# Nanobody substitutions against dodecin

The target is dodecin from Thermus thermophilus.

Target sequence: MGKVYKKVELVGTSEEGLEAAIQAALARARKTLRHLDWFEVKEIRGTIGEAGVKEYQVVLEVGFRLEET

Starting nanobody, numbered sequentially along the chain: DVQLVESGGGLVQPGGSLRLSCAASGFTFSTGSMGWFRQAPGKEREFIGAIFLGLDLTWYAYSEKGRFTISRDNSKNTLYLQMNSLRPEDTAVYYCAASERLITFRELYDYWGQGTLVTVSS

Predicted structure:
């Protein structure tokens, strides 16, 4: 029997960089979702400030496995 | 077309270190991901970590923090896995894999090497 995953789309943001933006999204998801298994980076965007990128914005699909009893 | 060849596996004592190599040829890997997976006997293939090539961003499975480091040498089209503080539980066949997507899901990695065996034993 195949495994079933549920996925949600999240936008992580950070002024520090792409890794921090991804971590922010995953950290928030971990508070309400169990068994986070994988993610895919779908989009990368950002706001522009005087010194370059002001805020990194990463759109993720985050997958987690449905449990069986 | 695309070929991935792992090397560097072998027998190592607990607490030891190994560096695995994955030589890539075929497609240009400038916009996808390459990753390391492992499979212990009787278990499913497990994600260790990946590099998102176009972003030059390395991501590790949460459970593997601190002991393993992924790096690459673009001039040699080679991906590395540095493994430190090895334990008997790390005994597995280690696989290099590649995907055209920026993803950490094993089912969406399209290209796989044949694997290299790492045995951690006294």
């Amino acid at each position: 029997m195949g495994k079933v995953y549920k996925k949600v789309e999240l936008v992580g943001t950070s002024e520090e960089g792409l890794e921090a933006a991804i971590q922010a999204a995953l950290a928030r998801a971990r508070k309400t979702l169990r068994h986070l298994d994988w993610f895919e980076v779908k989009e990368i965007r950002g706001t522009i400030g005087e010194a370059g990128v002001k805020e990194y914005q990463v759109v993720l699909e985050v997958g987690f496995r449905l449990e069986e009893t | 077309d695309v070929q991935l060849v792992e090397s560097g596996g072998g027998l190592v004592q607990p607490g030891g270190s190994l560096r695995l190599s994955c030589a890539a040829s075929g497609f240009t890997f400038s916009t996808g991901s390459m990753g390391w997976f492992r499979q212990a006997p009787g278990k499913e293939r497990e994600f260790i970590g990946a590099i998102f090539l176009g972003l030059d961003l390395t991501w590790y499975a949460y459970s593997e923090k601190g002991r393993f480091t992924i790096s690459r040498d673009n001039s040699k089209n080679t991906l590395y896995l540095q493994m430190n503080s090895l334990r008997p539980e790390d005994t597995a066949v280690y696989y290099c894999a590649a995907s055209e997507r920026l993803i950490t899901f094993r089912e969406l990695y399209d290209y796989w090497g044949q694997g290299t065996l790492v045995t951690v034993s006294s």

All structures and binding changes here are computational predictions, not measurements.

## Trial 1: Trp59→Leu, Phe105→Ile, Arg106→Leu

The Trp59→Leu, Phe105→Ile, Arg106→Leu variant is predicted to bind far worse than the starting design, which remains the template. In the template, CDR2 Trp59 spans target Glu19, Ile22, Gln23 and Leu26 on the helix and Phe39 on a strand. CDR3 Phe105 lies against target Tyr5 and Trp38. The variant has no reliable placement, plausibly because it gives up both aromatic surfaces.

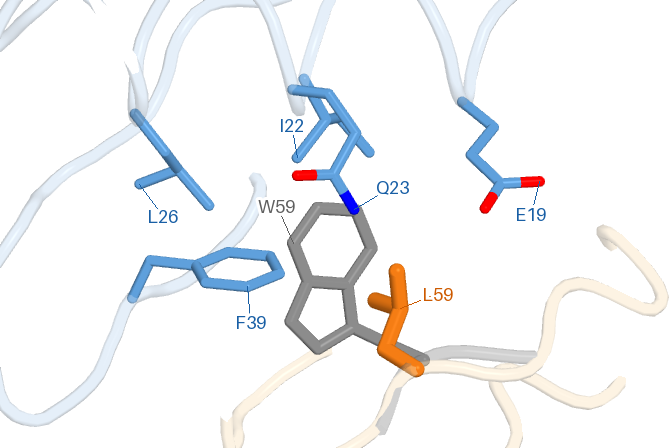
Trp59→Leu with target Glu19, Ile22, Gln23, Leu26 and Phe39, showing the old side chain in gray, the new in orange and target residues in blue. Only one of the repeated predictions is pictured each time, with dashes for its possible hydrogen bonds; the text goes by what most predictions agree on, which may be fewer bonds.

## Trial 2: Asp56→Asn, Leu102→Ile, Phe105→His

Predicted affinity after Asp56→Asn, Leu102→Ile and Phe105→His is about unchanged, and the template stays. In CDR3, Ile102 keeps leucine's packing and backbone hydrogen bond with target Val41. His105 holds target Trp38 but loses Tyr5, while binder position 56 makes no lasting contact either way. A smaller ring at 105 appears tolerable.

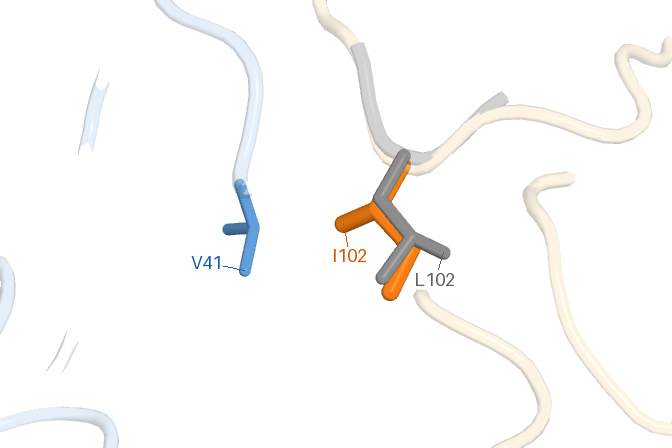
Leu102→Ile beside target Val41.

## Trial 3: Leu55→Phe, Thr104→Val, Phe105→His

With Leu55→Phe, Thr104→Val and Phe105→His, the modelled interface binds much as before, so the template is kept. CDR2 Phe55 covers target Leu18 and Ile44, as leucine does. CDR3 Val104, similar in size to threonine, keeps the backbone pairing with target Phe39 but loses the side-chain hydrogen bond. His105 gains hydrogen bonds to target Asp37, so gains and losses may cancel.

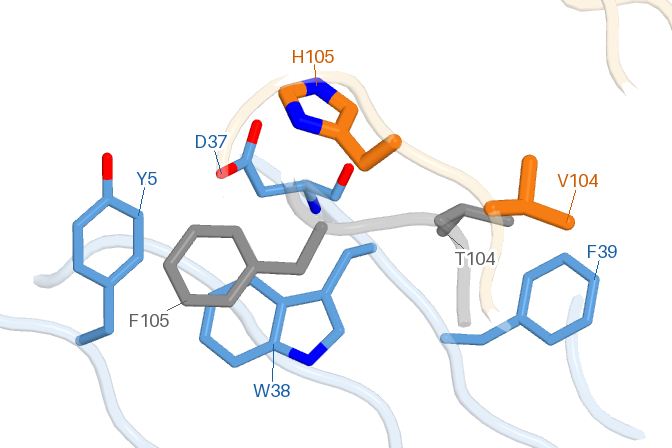
Thr104→Val and Phe105→His with target Tyr5, Asp37, Trp38 and Phe39.

## Trial 4: Leu55→Met, Ile103→Asp, Thr104→Ile

The Leu55→Met, Ile103→Asp, Thr104→Ile variant is expected to bind far worse and is dropped. Its binding mode is uncertain. The template's Ile103 rests on target Trp38 and Glu40, so aspartate could be repelled by the glutamate. The larger Ile104 might also crowd the backbone pairing.

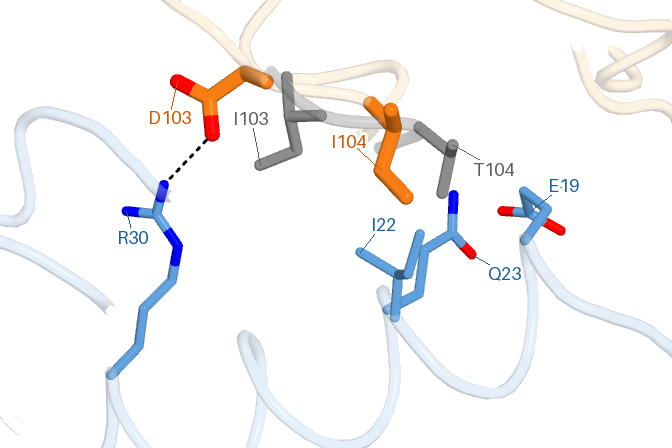
Thr104→Ile and Ile103→Asp with target Glu19, Ile22, Gln23 and Arg30, the template overlaid on the new pose.

## Trial 5: Leu55→Val, Arg101→Asn, Leu102→Glu

Computed affinity after Leu55→Val, Arg101→Asn and Leu102→Glu is greatly reduced, and the template stays. No dependable complex emerges. Asparagine cannot replace the salt bridge from CDR3 Arg101 to target Glu40, and Glu102 brings a charge to where leucine meets the nonpolar target Val41. Either could contribute, as could the shorter Val55.

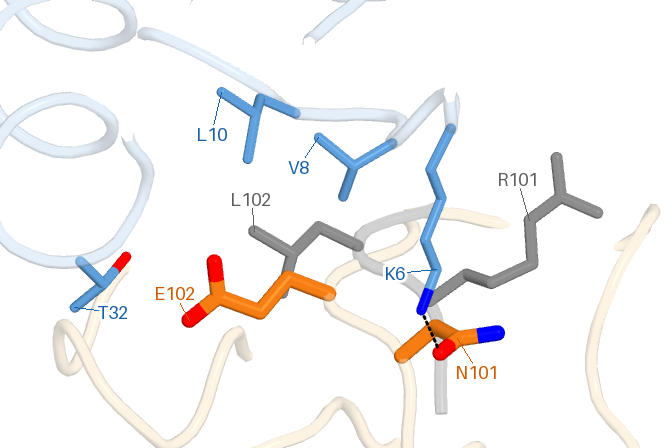
Leu102→Glu and Arg101→Asn with target Lys6, Val8, Leu10 and Thr32, the template overlaid on the new pose.

## Trial 6: Leu102→Ile, Thr104→Trp

For Leu102→Ile with Thr104→Trp, the predicted interface is far weaker, and the variant is set aside. Its placement is unreliable. Ile102 is tolerated in trial 2, so suspicion falls on Trp104, whose bulk may keep the binder's backbone from reaching target Phe39.

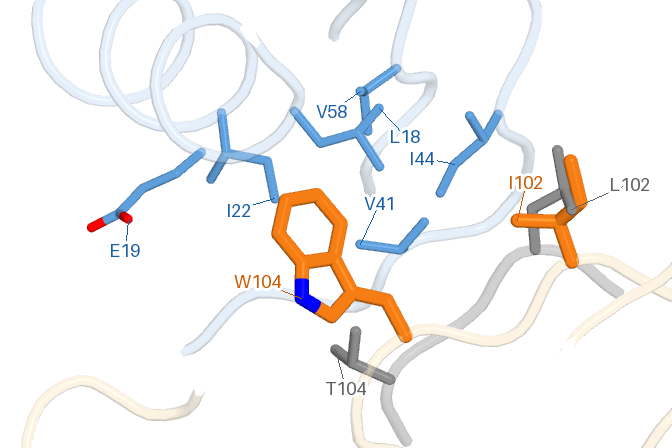
Thr104→Trp and Leu102→Ile with target Leu18, Ile22, Val41 and Ile44, the template overlaid on the new pose.

## Trial 7: Leu102→Ile, Ile103→Thr, Tyr109→Phe

The Leu102→Ile, Ile103→Thr, Tyr109→Phe variant is predicted to bind better and becomes the template. Thr103 gives up contact with target Trp38, stays against Glu40 and adds a hydrogen bond to the Phe39 backbone. Ile102 preserves the contacts with target Val41, and CDR3 position 109 has no stable contact. The added bond is a plausible cause, although no substitution is tested alone.

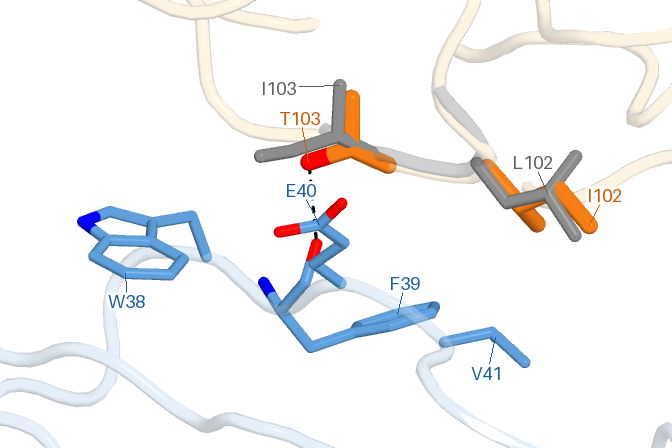
Leu102→Ile and Ile103→Thr with target Trp38, Phe39, Glu40 and Val41.

## Trial 8: Leu57→Phe, Ile102→Asn, Phe105→His

Modelled affinity after Leu57→Phe, Ile102→Asn and Phe105→His is reduced, so none is kept. Asn102 still pairs with target Val41, while His105 loses target Tyr5. In CDR2, Phe57 reaches target Ile22 as Trp59 loses it, and Leu55 trades target Leu18 and Ile44 for Val41. This rearrangement may outweigh a new salt bridge from binder Arg106 to target Asp37.

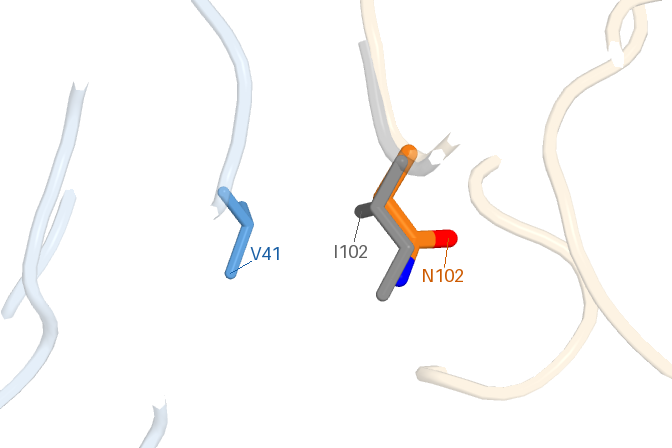
Ile102→Asn beside target Val41.

## Trial 9: Ile102→Leu, Thr104→Arg, Phe105→Ser

With Ile102→Leu, Thr104→Arg and Phe105→Ser, the interface is computed to bind far worse, and the template stands. The variant cannot be placed with confidence. Leu102 merely restores the starting residue, so the likelier causes are a long, charged arginine where threonine fits against target Phe39, and the missing ring beside target Trp38.

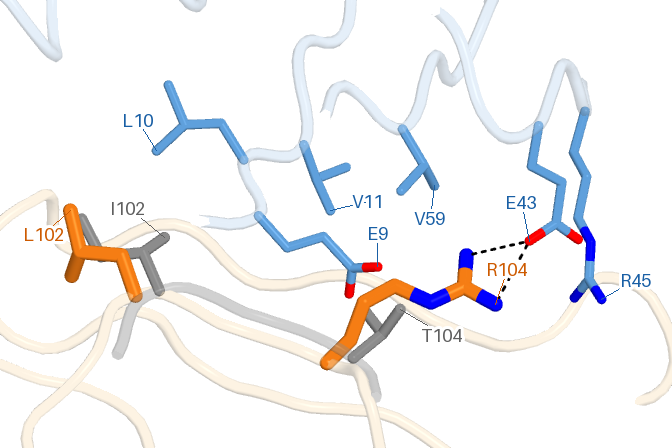
Thr104→Arg and Ile102→Leu with target Glu9, Val11, Glu43 and Arg45, the template overlaid on the new pose.

## Trial 10: Leu55→Met, Leu57→Asn, Thr104→Trp

The Leu55→Met, Leu57→Asn, Thr104→Trp variant is predicted to bind far worse and is discarded. As in trial 6, Trp104 comes with an uncertain binding mode, suggesting little room beside target Phe39. Replacing the two leucines that contact target Leu18, Glu19 and Ile44 may add to the loss.

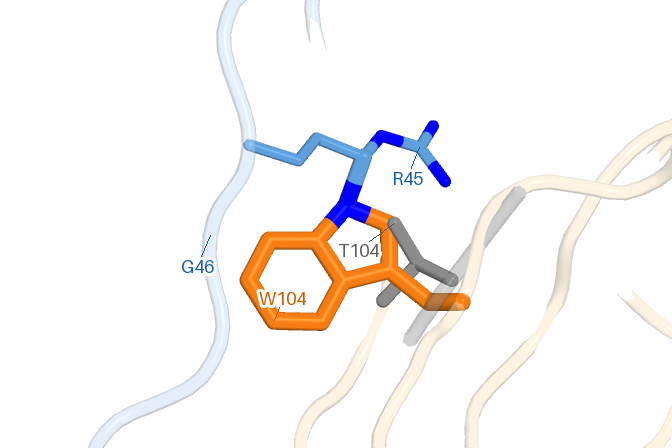
Thr104→Trp with target Arg45 and Gly46, the template overlaid on the new pose.

## Trial 11: Ile102→Met, Arg106→Met, Leu108→Ile

Expected affinity after Ile102→Met, Arg106→Met and Leu108→Ile is lower, and the template stays. Met102 retains the contacts with target Val41, and binder position 108 only grazes target Glu40 either way. Met106 removes a positive charge near target Lys3, but also a hydrogen bond to target Tyr5. Losing that bond may matter, as may binder Glu44 moving near the like-charged target Glu68.

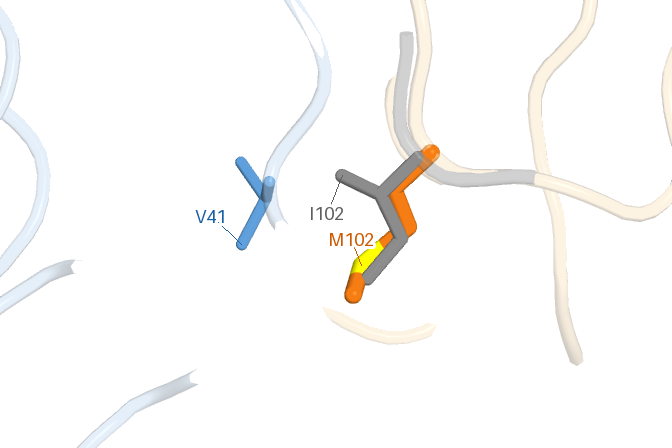
Ile102→Met beside target Val41.

## Trial 12: Ile102→Leu, Phe105→Asn

For Ile102→Leu with Phe105→Asn, the modelled interface binds worse, so neither is adopted. Leu102 holds target Val41 as before. Asn105 touches target Trp38 but not Tyr5, and binder Leu55 slips off target Leu18. A small amide probably offers the target's tryptophan less surface than a ring does, though the reversion at 102 could share the cost.

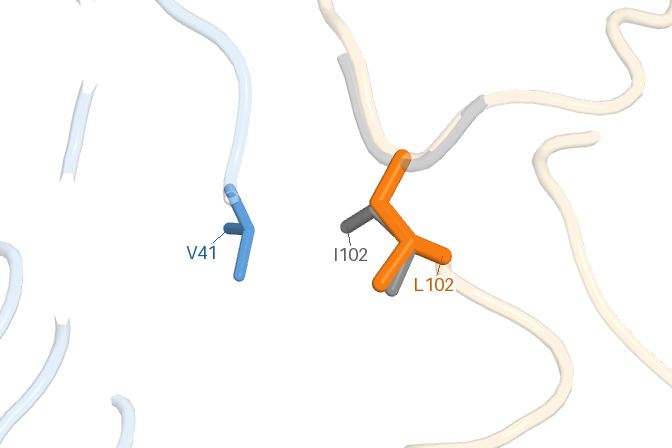
Ile102→Leu beside target Val41.

## Trial 13: Thr31→Asn, Ile102→Asn, Phe105→His

The Thr31→Asn, Ile102→Asn, Phe105→His variant is expected to bind about equally, leaving the template in place. CDR1 position 31 has no lasting contact. Asn102 keeps the hydrogen bond to target Val41, which uses only backbone atoms. New contacts from framework Tyr62 to target Leu26 and Arg30 may offset lost packing against target Tyr5 and Leu18.

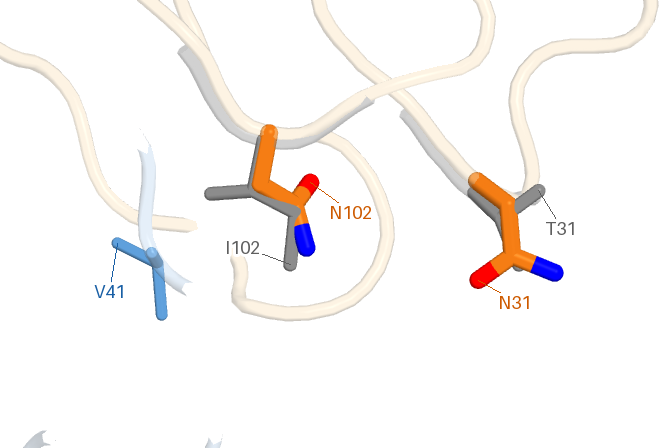
Ile102→Asn and Thr31→Asn, shown with target Val41.

## Trial 14: Phe52→Met, Leu57→His, Trp59→Phe

Predicted affinity after Phe52→Met, Leu57→His and Trp59→Phe falls sharply, and the template is retained. These CDR2 positions together cover the target's helix and Phe39, and the variant finds no convincing fit. Alongside trial 1, this suggests that tryptophan's broad ring matters at 59, although neither trial isolates it.

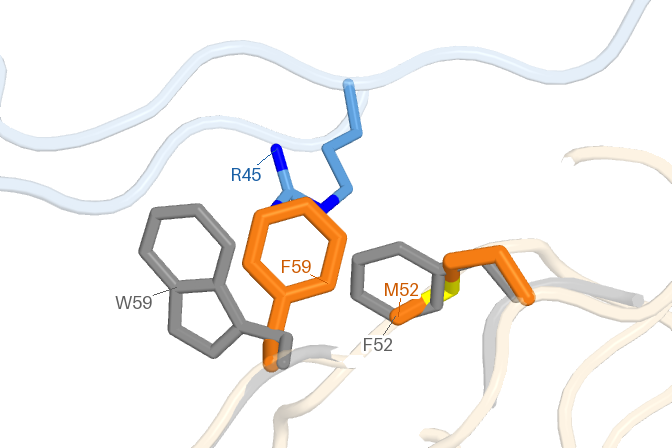
Trp59→Phe and Phe52→Met with target Arg45, the template overlaid on the new pose.

## Trial 15: Ser33→Ala, Phe105→His

With Ser33→Ala and Phe105→His, the interface is predicted to bind slightly better, and this becomes the template. His105 keeps a flat ring against target Trp38 while giving up Tyr5. CDR1 position 33 has no stable target contact before or after. The contacts do not explain the gain.

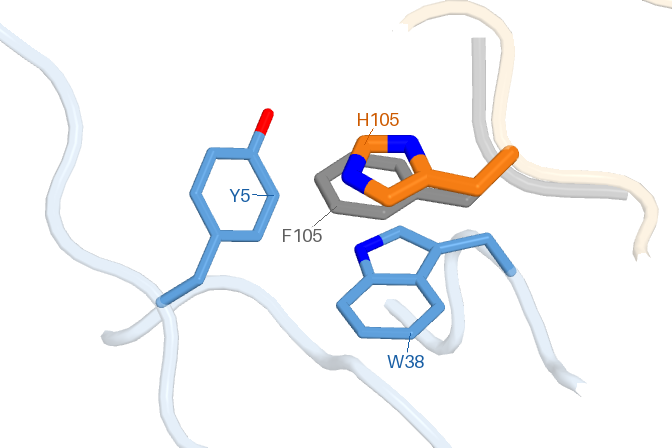
Phe105→His with target Tyr5 and Trp38.

## Trial 16: Phe29→Ser, Thr31→Asn, Asp56→Asn

The Phe29→Ser, Thr31→Asn, Asp56→Asn variant is computed to bind about equally and is not carried forward. None of these CDR1 and CDR2 positions consistently touches the target, which fits the neutral result. Elsewhere, binder Tyr62 gains target Arg30 and binder Leu55 loses target Leu18.

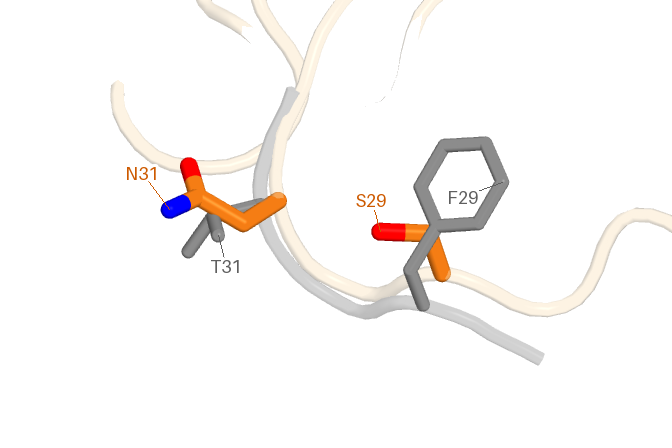
Phe29→Ser and Thr31→Asn, with no target residue near enough to draw.

## Trial 17: Asp56→Asn, Leu57→Phe, Ile102→Asn

Modelled affinity after Asp56→Asn, Leu57→Phe and Ile102→Asn is essentially unchanged, and the template stays. Phe57 adds target Ile22 to its contact with Glu19, and Asn102 holds target Val41. Unlike in trial 8, binder Trp59 keeps target Ile22 and binder Leu55 keeps target Ile44, which may be why Phe57 and Asn102 are tolerated here.

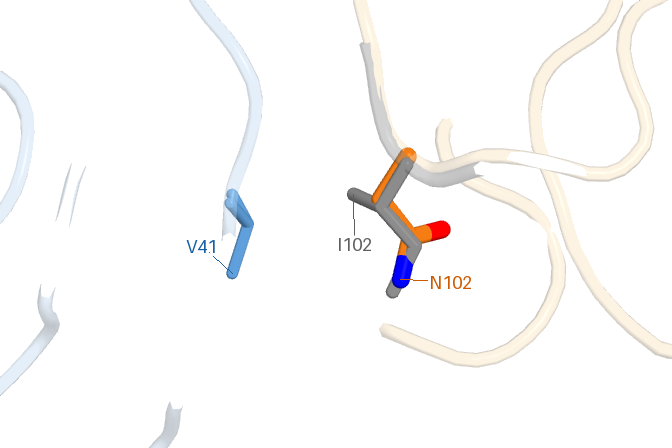
Ile102→Asn next to target Val41.

## Trial 18: Phe29→Ser, Thr31→Asn, Asp110→Pro

For Phe29→Ser, Thr31→Asn and Asp110→Pro, the computed interface binds slightly better, and all three enter the template. None makes a lasting target contact, though binder Tyr62 again meets target Arg30. The two CDR1 substitutions also appear in the neutral trial 16, hinting at a role for Pro110. It might stiffen CDR3, but the contacts cannot show this.

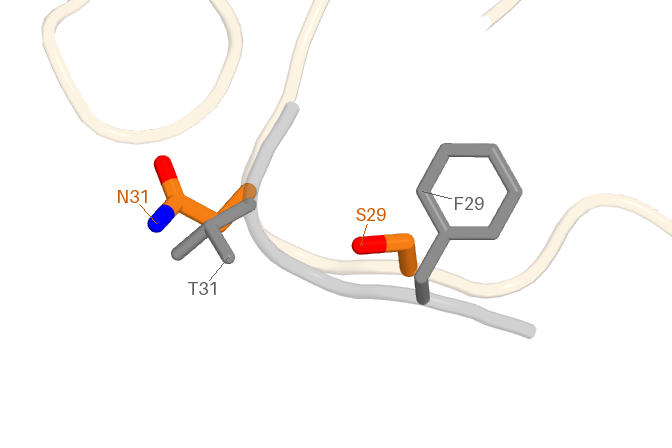
Phe29→Ser and Thr31→Asn, with no target residue in drawing range.

## Trial 19: Thr103→Ile, His105→Ile

The Thr103→Ile, His105→Ile variant is predicted to bind far worse, and the template stands. No reliable complex forms in the model. Ile103 lacks the hydroxyl that bonds to target Phe39, but the starting design accommodates it. Ile105, also present in trial 1, is the stronger suspect, since it replaces the flat ring against target Trp38 with a branched chain.

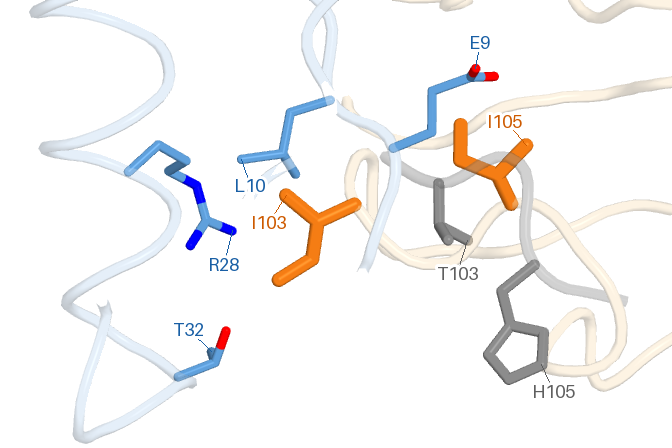
Thr103→Ile and His105→Ile with target Glu9, Leu10, Arg28 and Thr32, the template overlaid on the new pose.

## The substitutions carried forward

The best design is the template from trial 18, carrying Phe29→Ser, Thr31→Asn, Ser33→Ala, Leu102→Ile, Ile103→Thr, Phe105→His, Tyr109→Phe and Asp110→Pro. It is predicted to bind far better than the starting design, with a confidently modelled interface.

Final sequence: DVQLVESGGGLVQPGGSLRLSCAASGFTSSNGAMGWFRQAPGKEREFIGAIFLGLDLTWYAYSEKGRFTISRDNSKNTLYLQMNSLRPEDTAVYYCAASERITTHRELFPYWGQGTLVTVSS

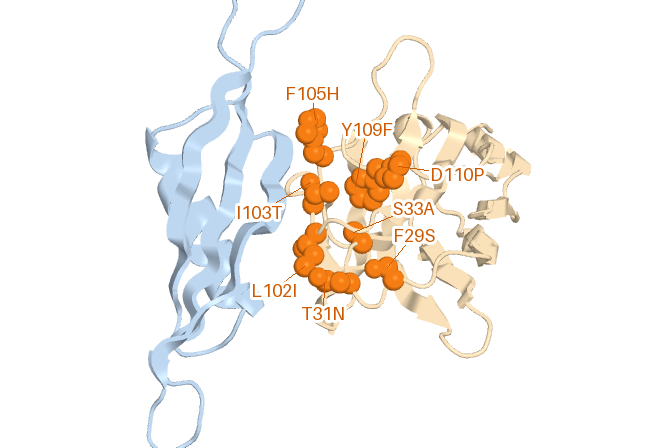
The final complex, with the target in pale blue, the binder in pale orange and side chains that differ from the start as orange spheres.

## What dodecin wants from a binder

The predictions favor a CDR3 that pairs its backbone with the target's strand at Phe39 and Val41, through binder positions 104 and 102. Position 104 suits a small side chain, threonine or valine. Position 102 is more permissive: isoleucine is retained, and leucine, asparagine and methionine can make the same contacts, though sometimes in designs with weaker predicted binding. Around this pairing, the favored design has Arg101 for a salt bridge to target Glu40, Thr103 for another hydrogen bond to target Phe39, and a ring at 105, histidine or phenylalanine, against target Trp38.

In CDR2, the predictions favor a broad hydrophobic surface, with Trp59 bridging the target's helix and strand, supported by Phe52, Leu55 and Leu57.

The substitutions to avoid are those seen in the largest predicted losses: isoleucine, arginine or tryptophan at binder position 104, an acid at 102 or 103, removal of the ring at 105, and replacement of Arg101, Phe52 or Trp59. Each occurs alongside other substitutions, so its individual cost remains an inference.